Designing a minibinder against a Parvularcula thioesterase domain-containing protein

The target was a thioesterase domain-containing protein from Parvularcula.

Target sequence: MTDDFFPPANDAAIARIDDWRDRSSVLQWLAFSASIDDDGLLYRLSFAEHHIGNPAIRAIHGGVVSSFLQVCALAEIRGRGGPTITAKPVSVHCDFLRPAKGEDLLGRAVVIQRGTRLVFLELTGFQSDAGKPVAKANVAIRLHTDDTA

Starting binder sequence: MEEPIMIFELIREVPNPDDPDRADAIFRMTERDADGRVVGSLLIHFRNIAREALEDIDGFTMRLPQ

Predicted starting complex, target first:
């Protein structure tokens, strides 16, 4: 699903996300990447053993899942919004629906609404079955070039 | 891994009165760069999170490899 709030995803968006990942220890720790398919930007956490939180069931740690979804939200805005956009998360609500298995975690962002200063997104995290997501998050992001508290 | 680049800290827990194994929770996520300087902090809200997951998230860190 595409929206009119931001330009469609393109190779420039991927390049901006890759550049951010090259400068971010958190994105590197998450093994975060993005690609484009028919539905827009598709985000990926490439599974590594340090992502496991519950070794008994080999589940990815909830802090990792929630961090990944927050990064997806920022990547959507920073990727599609262009090189001059400044995005800062101001609220995150996260629901864990199913345990995330010890394998790659995928993410998809939907921009719900864009105002002058705030963007609201819904993030879905899933693995083998997009119809049975492992987590969802609602993220509010402030668009601004000034440092506001 | 000497210094965490991300840490989760429990701020508030409100048990679900109808399900003792679940709660609403608010955590502070603090991000640090490789030099240990705070580069971001954010409150994250979990609705109706399982208590086991809440306990696992409290104090969770990401650390740079040595």
């Amino acid at each position: 699903m595409t929206d009119d709030f931001f330009p469609p995803a393109n190779d420039a968006a991927i390049a901006r996300i890759d550049d951010w990942r090259d400068r971010s220890s958190v994105l590197q720790w998450l093994a975060f990447s993005a690609s484009i398919d028919d539905d827009g930007l598709l985000y990926r956490l490439s599974f590594a053993e340090h992502h496991i939180g519950n070794p008994a069931i080999r589940a990815i740690h909830g802090g990792v899942v929630s961090s990944f979804l927050q990064v997806c939200a920022l990547a959507e805005i920073r990727g599609r919004g262009g090189p001059t956009i400044t995005a800062k998360p101001v609220s995150v609500h996260c629901d864990f629906l199913r345990p995330a298995k010890g394998e790659d975690l995928l993410g998809r962002a939907v921009v719900i609404q864009r105002g002058t200063r705030l963007v609201f997104l819904e993030l879905t995290g899933f693995q083998s079955d997009a119809g049975k997501p492992v987590a969802k998050a609602n993220v509010a992001i402030r668009l601004h070039t000034d440092d506001t508290a | 891994m000497e210094e965490p680049i991300m840490i989760f800290e429990l701020i508030r827990e409100v048990p679900n009165p109808d399900d003792p194994d679940r709660a609403d929770a608010i955590f502070r996520m603090t991000e640090r760069d490789a030099d240990g300087r705070v580069v971001g902090s954010l409150l994250i809200h979990f609705r109706n999170i399982a208590r086991e997951a809440l306990e696992d998230i409290d104090g969770f860190t990401m650390r740079l490899p040595q």

Every structure and binding outcome described here was predicted by computation, and none was measured in an assay.

1. The swap M62P, in the binder's fourth strand, replaced a methionine that rested against target W29. Binding of this variant was predicted to be weaker than that of the starting design, which remained the running best. The variant could not be placed on the target with confidence. Proline lacks both methionine's reach and a backbone NH, so it may have cost the tryptophan contact or distorted the strand.

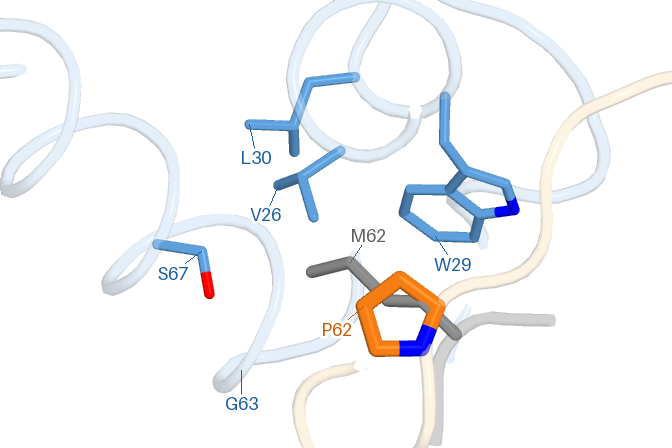
M62P is shown near target V26, W29 and L30, with the old side chain in gray, the new one in orange and target residues in blue. Each close-up shows one of several predicted models, with close polar atoms joined by dashes; the text goes by what most predictions agree on, which may be fewer bonds.

2. L64R changed a binder loop leucine that only grazed target S25. The computed call was that binding stayed flat, and the swap was not kept. Arginine made a hydrogen bond to S25, but such a bond may earn little when it must compete with water.

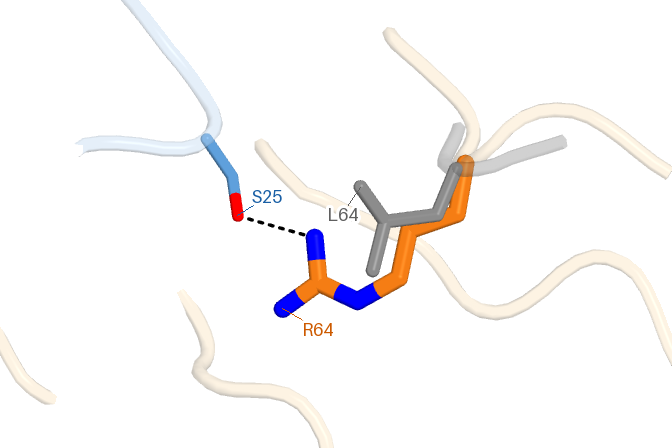
L64R is shown beside target S25.

3. E31D shortened a glutamate in the binder's second strand that lay against target V26. Put simply, the swap was predicted to make the binder stick less tightly, and it was dropped. Aspartate held no stable contact with the target, probably because it was too short to reach. Elsewhere, binder F60 gained a contact with target W29, while binder F46 lost one with target C94.

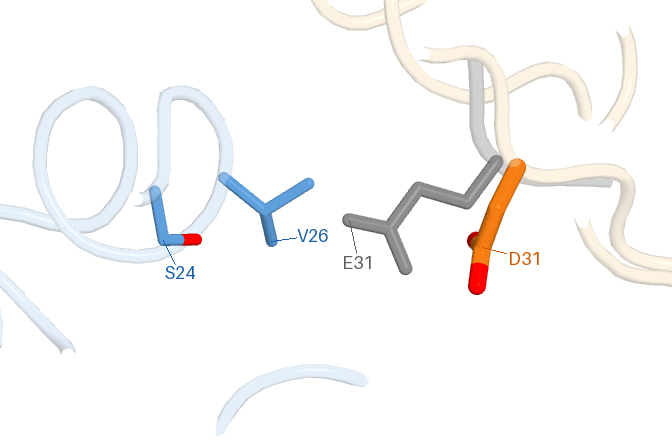
E31D is shown with target S24 and V26.

4. F60Y added a hydroxyl to a ring in the binder's fourth strand that touched target H61, G63 and V64. This variant was expected to bind far more avidly than the running best, and took its place. Tyrosine kept the contacts with H61 and V64 but not G63. The hydroxyl may suit the partly polar surroundings of the histidine, but the contacts did not explain so large a gain.

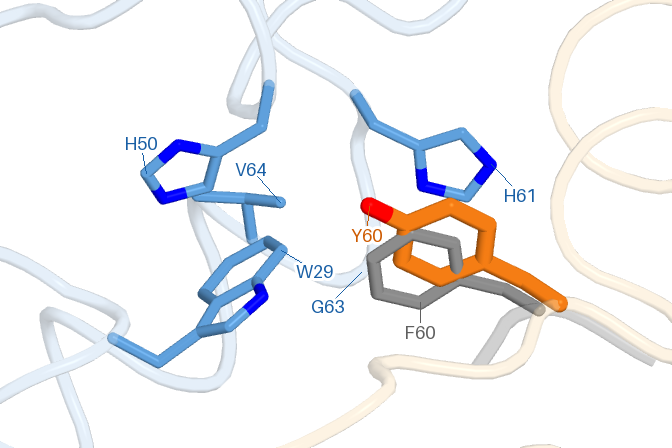
F60Y is shown among target W29, H50, H61, G63 and V64.

5. I57L altered a residue in the binder's helix that sat against target H61, G62 and F96. Relative to the running best, the predicted outcome was a gain, and I57L was carried forward with F60Y. Leucine itself touched only H61, but binder L42 gained a contact with target V92, as did binder Y60 with target G63. Moving the side chain's branch point may have let the wider interface settle, and leucine also generally suits a helix better.

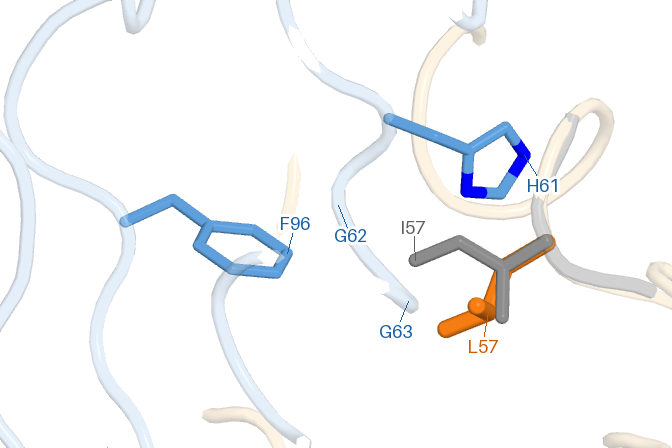
I57L is shown with target H61, G62, G63 and F96.

6. Y60S replaced the binder tyrosine, now lying against target H61, G63 and V64, with serine. Modelled binding was far weaker than that of the running best, so tyrosine stayed. No reliable arrangement of the complex emerged. A hydroxyl alone was apparently no substitute for the ring that covered this patch.

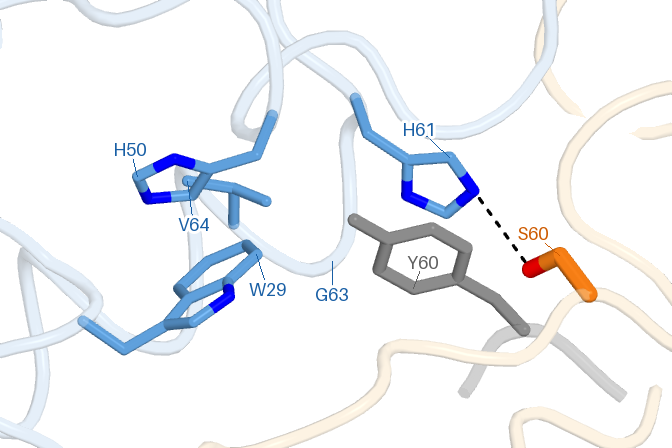
Y60S is shown with target W29, H50, H61, G63 and V64.

7. R47Q changed an arginine in the binder's third strand that made a salt bridge with target D95, a hydrogen bond to target N138 and a backbone-to-backbone hydrogen bond with target C94. The prediction had binding sharply down, and the swap was discarded. Glutamine only brushed C94 and D95. Removing the positive charge probably cost the attraction to D95, and in this variant the backbone pairing at position 47 went too.

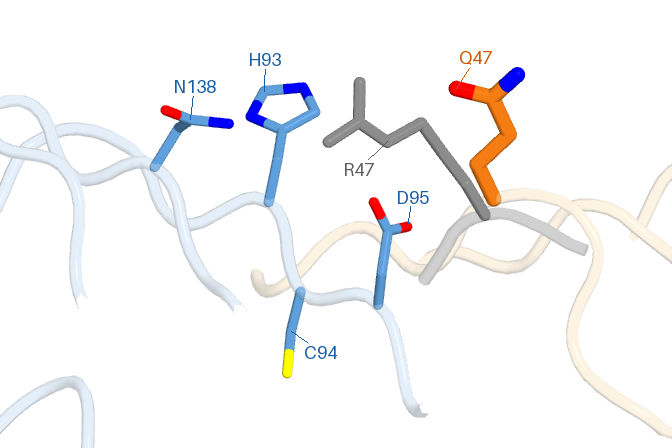
R47Q is shown near target H93, C94, D95 and N138.

8. I44T put threonine in place of an isoleucine in the binder's third strand that leaned on target V92. In short, the binder was predicted to hold on much less tightly, and isoleucine was retained. Threonine still touched V92, so the contacts alone did not account for the drop. A plausible reason was that a polar hydroxyl is costly to bury against a hydrophobic valine.

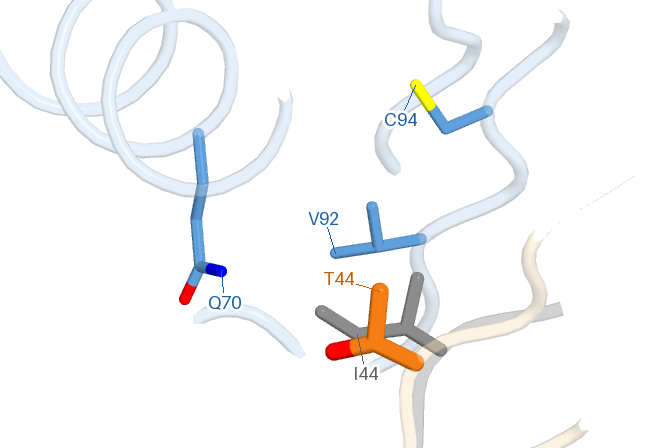
I44T is shown with target Q70, V92 and C94.

9. Y60W enlarged the binder ring that contacted target H61, G63 and V64. The variant was expected to bind less avidly than the running best and was set aside. Tryptophan kept those partners and reached target W29, while binder I5 picked up target S25, V26 and W29. However, binder R47 lost its hydrogen bond to target N138, and binder M62 and L64 came away from target V64 and S25, respectively. The bulkier ring may have shifted the binder into a poorer overall fit despite the added contacts.

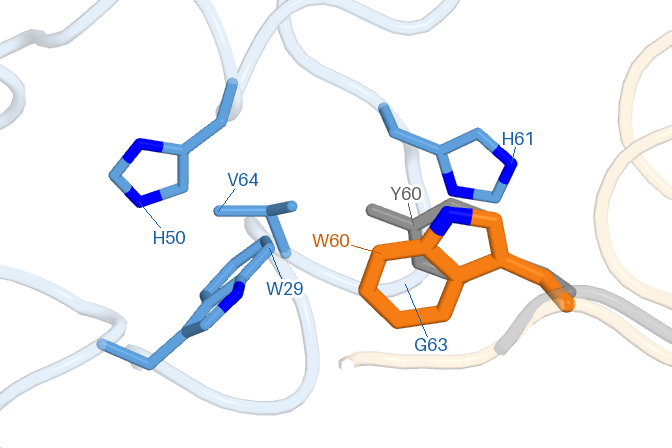
Y60W is shown among target W29, H50, H61, G63 and V64.

10. R47M placed methionine where the binder's arginine engaged target C94, D95 and N138. Against the running best, the computed result was a loss, so arginine stayed. Methionine preserved the backbone bond to C94 and lay against D95, but made neither the salt bridge nor the bond to N138. The surviving contacts may explain why it suffered less than glutamine, although both lacked the charge.

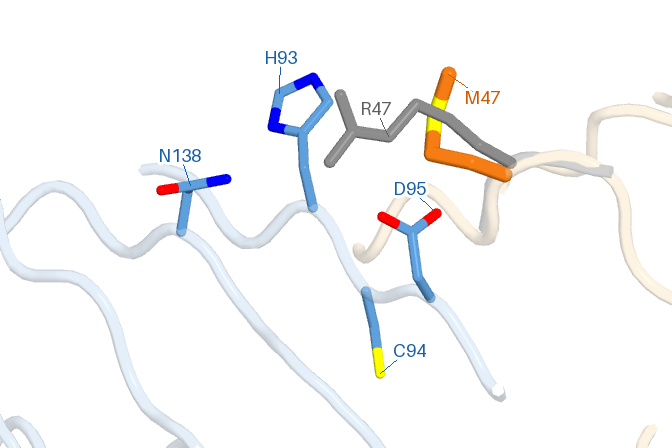
R47M is shown beside target H93, C94, D95 and N138.

11. R47E reversed the charge of the same binder arginine, the partner of target C94, D95 and N138. Predicted binding was far weaker than that of the running best, which was unchanged. The backbone bond to C94 survived, but glutamate brought a negative charge close to D95, and the two probably repelled each other. Together, the swaps at this position pointed to the value of a positive charge.

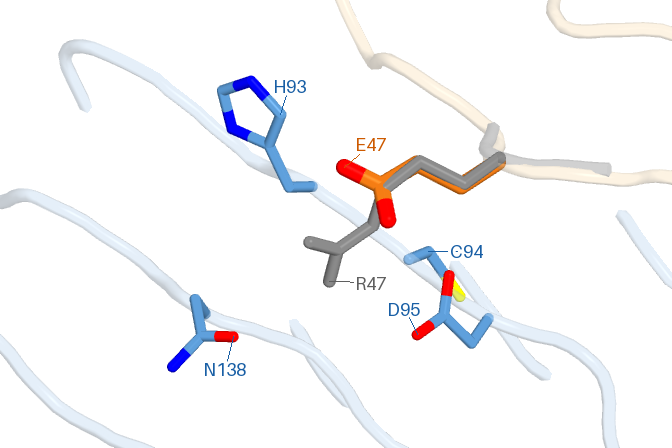
R47E is shown with target H93, C94, D95 and N138.

12. M6I/L43P/A53L/D56S changed four binder residues at once. M6 in the first strand had only slight contact with target V26, as did L43 in the third strand with target V92. In the helix, A53 had no lasting target contact, and D56 made a backbone hydrogen bond to target H61. The computed call put binding up, and all four swaps joined the running best. Binder I6 now sat against V26, P43 still just skimmed V92, L53 reached target G62 and F96, and S56 hydrogen-bonded to H61. Binder L42, R47 and Y60 lost their respective contacts with target Q70, N138 and G63. The new hydrophobic contacts may have outweighed those losses, but no single swap could be credited.

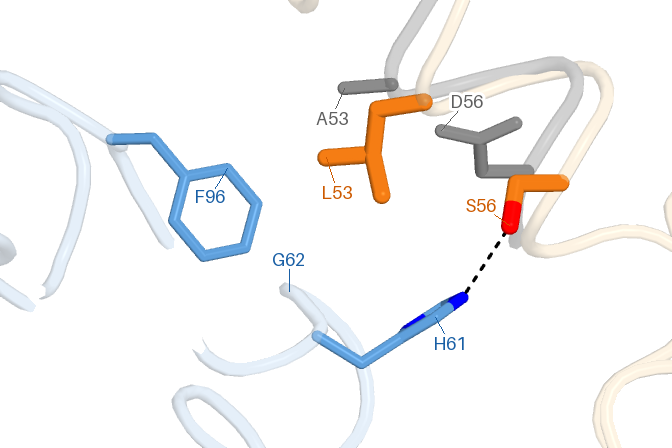
A53L and D56S are shown with target H61, G62 and F96.

13. I44V trimmed a carbon from the binder isoleucine that touched target V92. This variant was expected to bind about as well as the running best and was not adopted. Valine kept the V92 contact, and binder M29 gained one with target S67. Valine and threonine are similar in shape, so their different outcomes suggested that nonpolar character mattered more here than exact size.

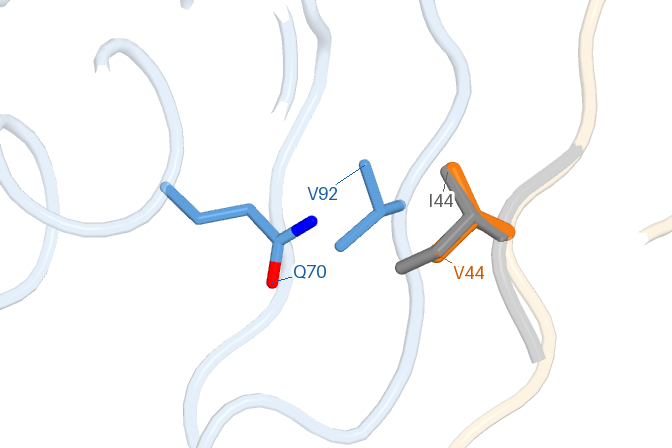
I44V is shown near target Q70 and V92.

14. L64K replaced the binder loop leucine, which by now rested against target S25, V26 and W29. Compared with the running best, the predicted outcome was a loss, and leucine was kept. Lysine made only glancing contact with S25. Binder R47 lost its backbone bond to target C94 and binder P65 left S25, although binder I5 gained S25 and W29 and binder E31 gained V26. Arginine had probably been tolerated earlier because leucine then contributed little, whereas a charged residue now displaced useful hydrophobic packing.

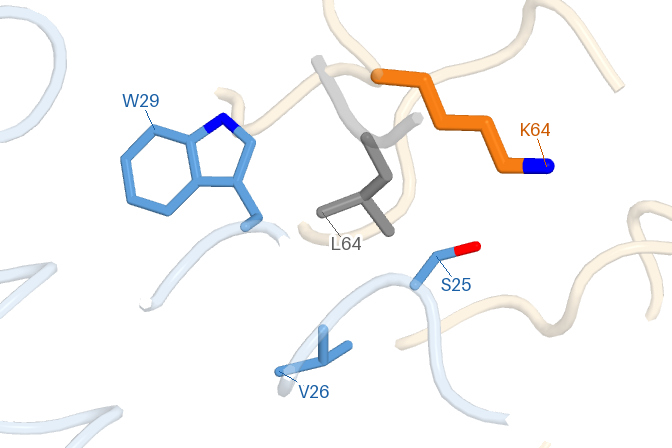
L64K is shown with target S25, V26 and W29.

15. L53Y introduced an aromatic ring where the leucine in the binder's helix met target G62 and F96. Simply put, the modelled binder stuck less tightly, and the swap was not carried forward. Tyrosine kept F96 but lost G62. Binder S56 switched to a backbone hydrogen bond with target H61, and binder M62 gained target G63. The long, rigid ring may have fitted less snugly than leucine and nudged the helix.

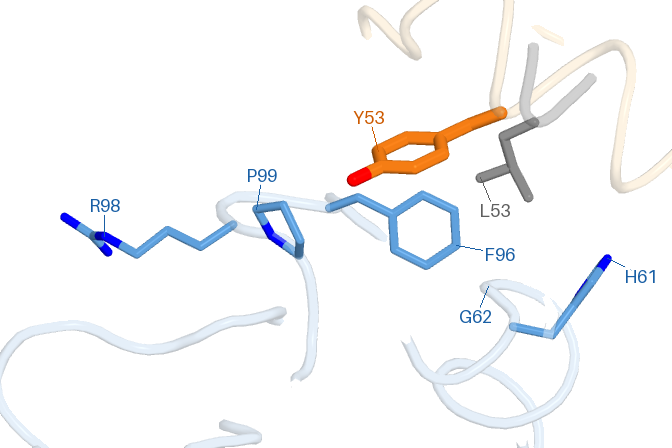
L53Y is shown among target H61, G62, F96, R98 and P99.

16. F46R put arginine in place of a phenylalanine in the binder's third strand that nestled against target S66, C94 and F96. The variant was expected to bind far less avidly than the running best and was rejected. Its position on the target could not be predicted reliably. The likely cause was the exchange of a well-packed ring for a charge at a largely nonpolar site.

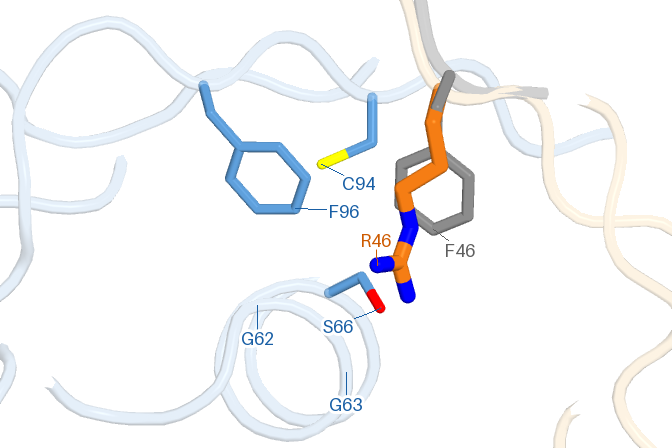
F46R is shown laid onto the earlier design's pose, with target G62, G63, S66, C94 and F96.

The best design overall was variant 12, which carried M6I/L43P/A53L/D56S/I57L/F60Y. It was predicted to bind far better than the starting design, and its interface was modelled with confidence.

Final binder sequence: MEEPIIIFELIREVPNPDDPDRADAIFRMTERDADGRVVGSLPIHFRNIARELLESLDGYTMRLPQ

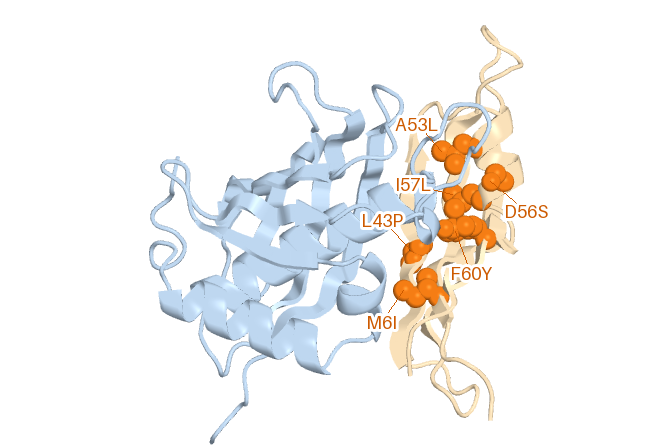
The whole final complex is shown with the target in pale blue, the binder in pale orange and the side chains that differ from the start as orange spheres.

The predictions favored a binder that paired a strand with the target's strand from V92 to F96, through backbone hydrogen bonds from binder H45 and R47. Along that binder strand, they favored nonpolar isoleucine or valine at 44 against target V92, phenylalanine at 46 against target S66, C94 and F96, and positively charged arginine at 47 opposite target D95.

Around target H61 to V64, the preferred binder residues were tyrosine at 60, ahead of phenylalanine, tryptophan and serine, and leucine at 57. Leucine at 53 did better than tyrosine, although its advantage over alanine was seen only together with I6, P43 and S56. Against the target helix bearing S25, V26 and W29, the predictions favored hydrophobic binder residues M62 and L64, and glutamate over the shorter aspartate at 31.

The binder changes they argued against were a polar side chain at 44, a charge at 46, a neutral or acidic residue at 47, and a much smaller or larger side chain at 60. They also disfavored proline at 62, and lysine at 64 once that loop had settled against the target.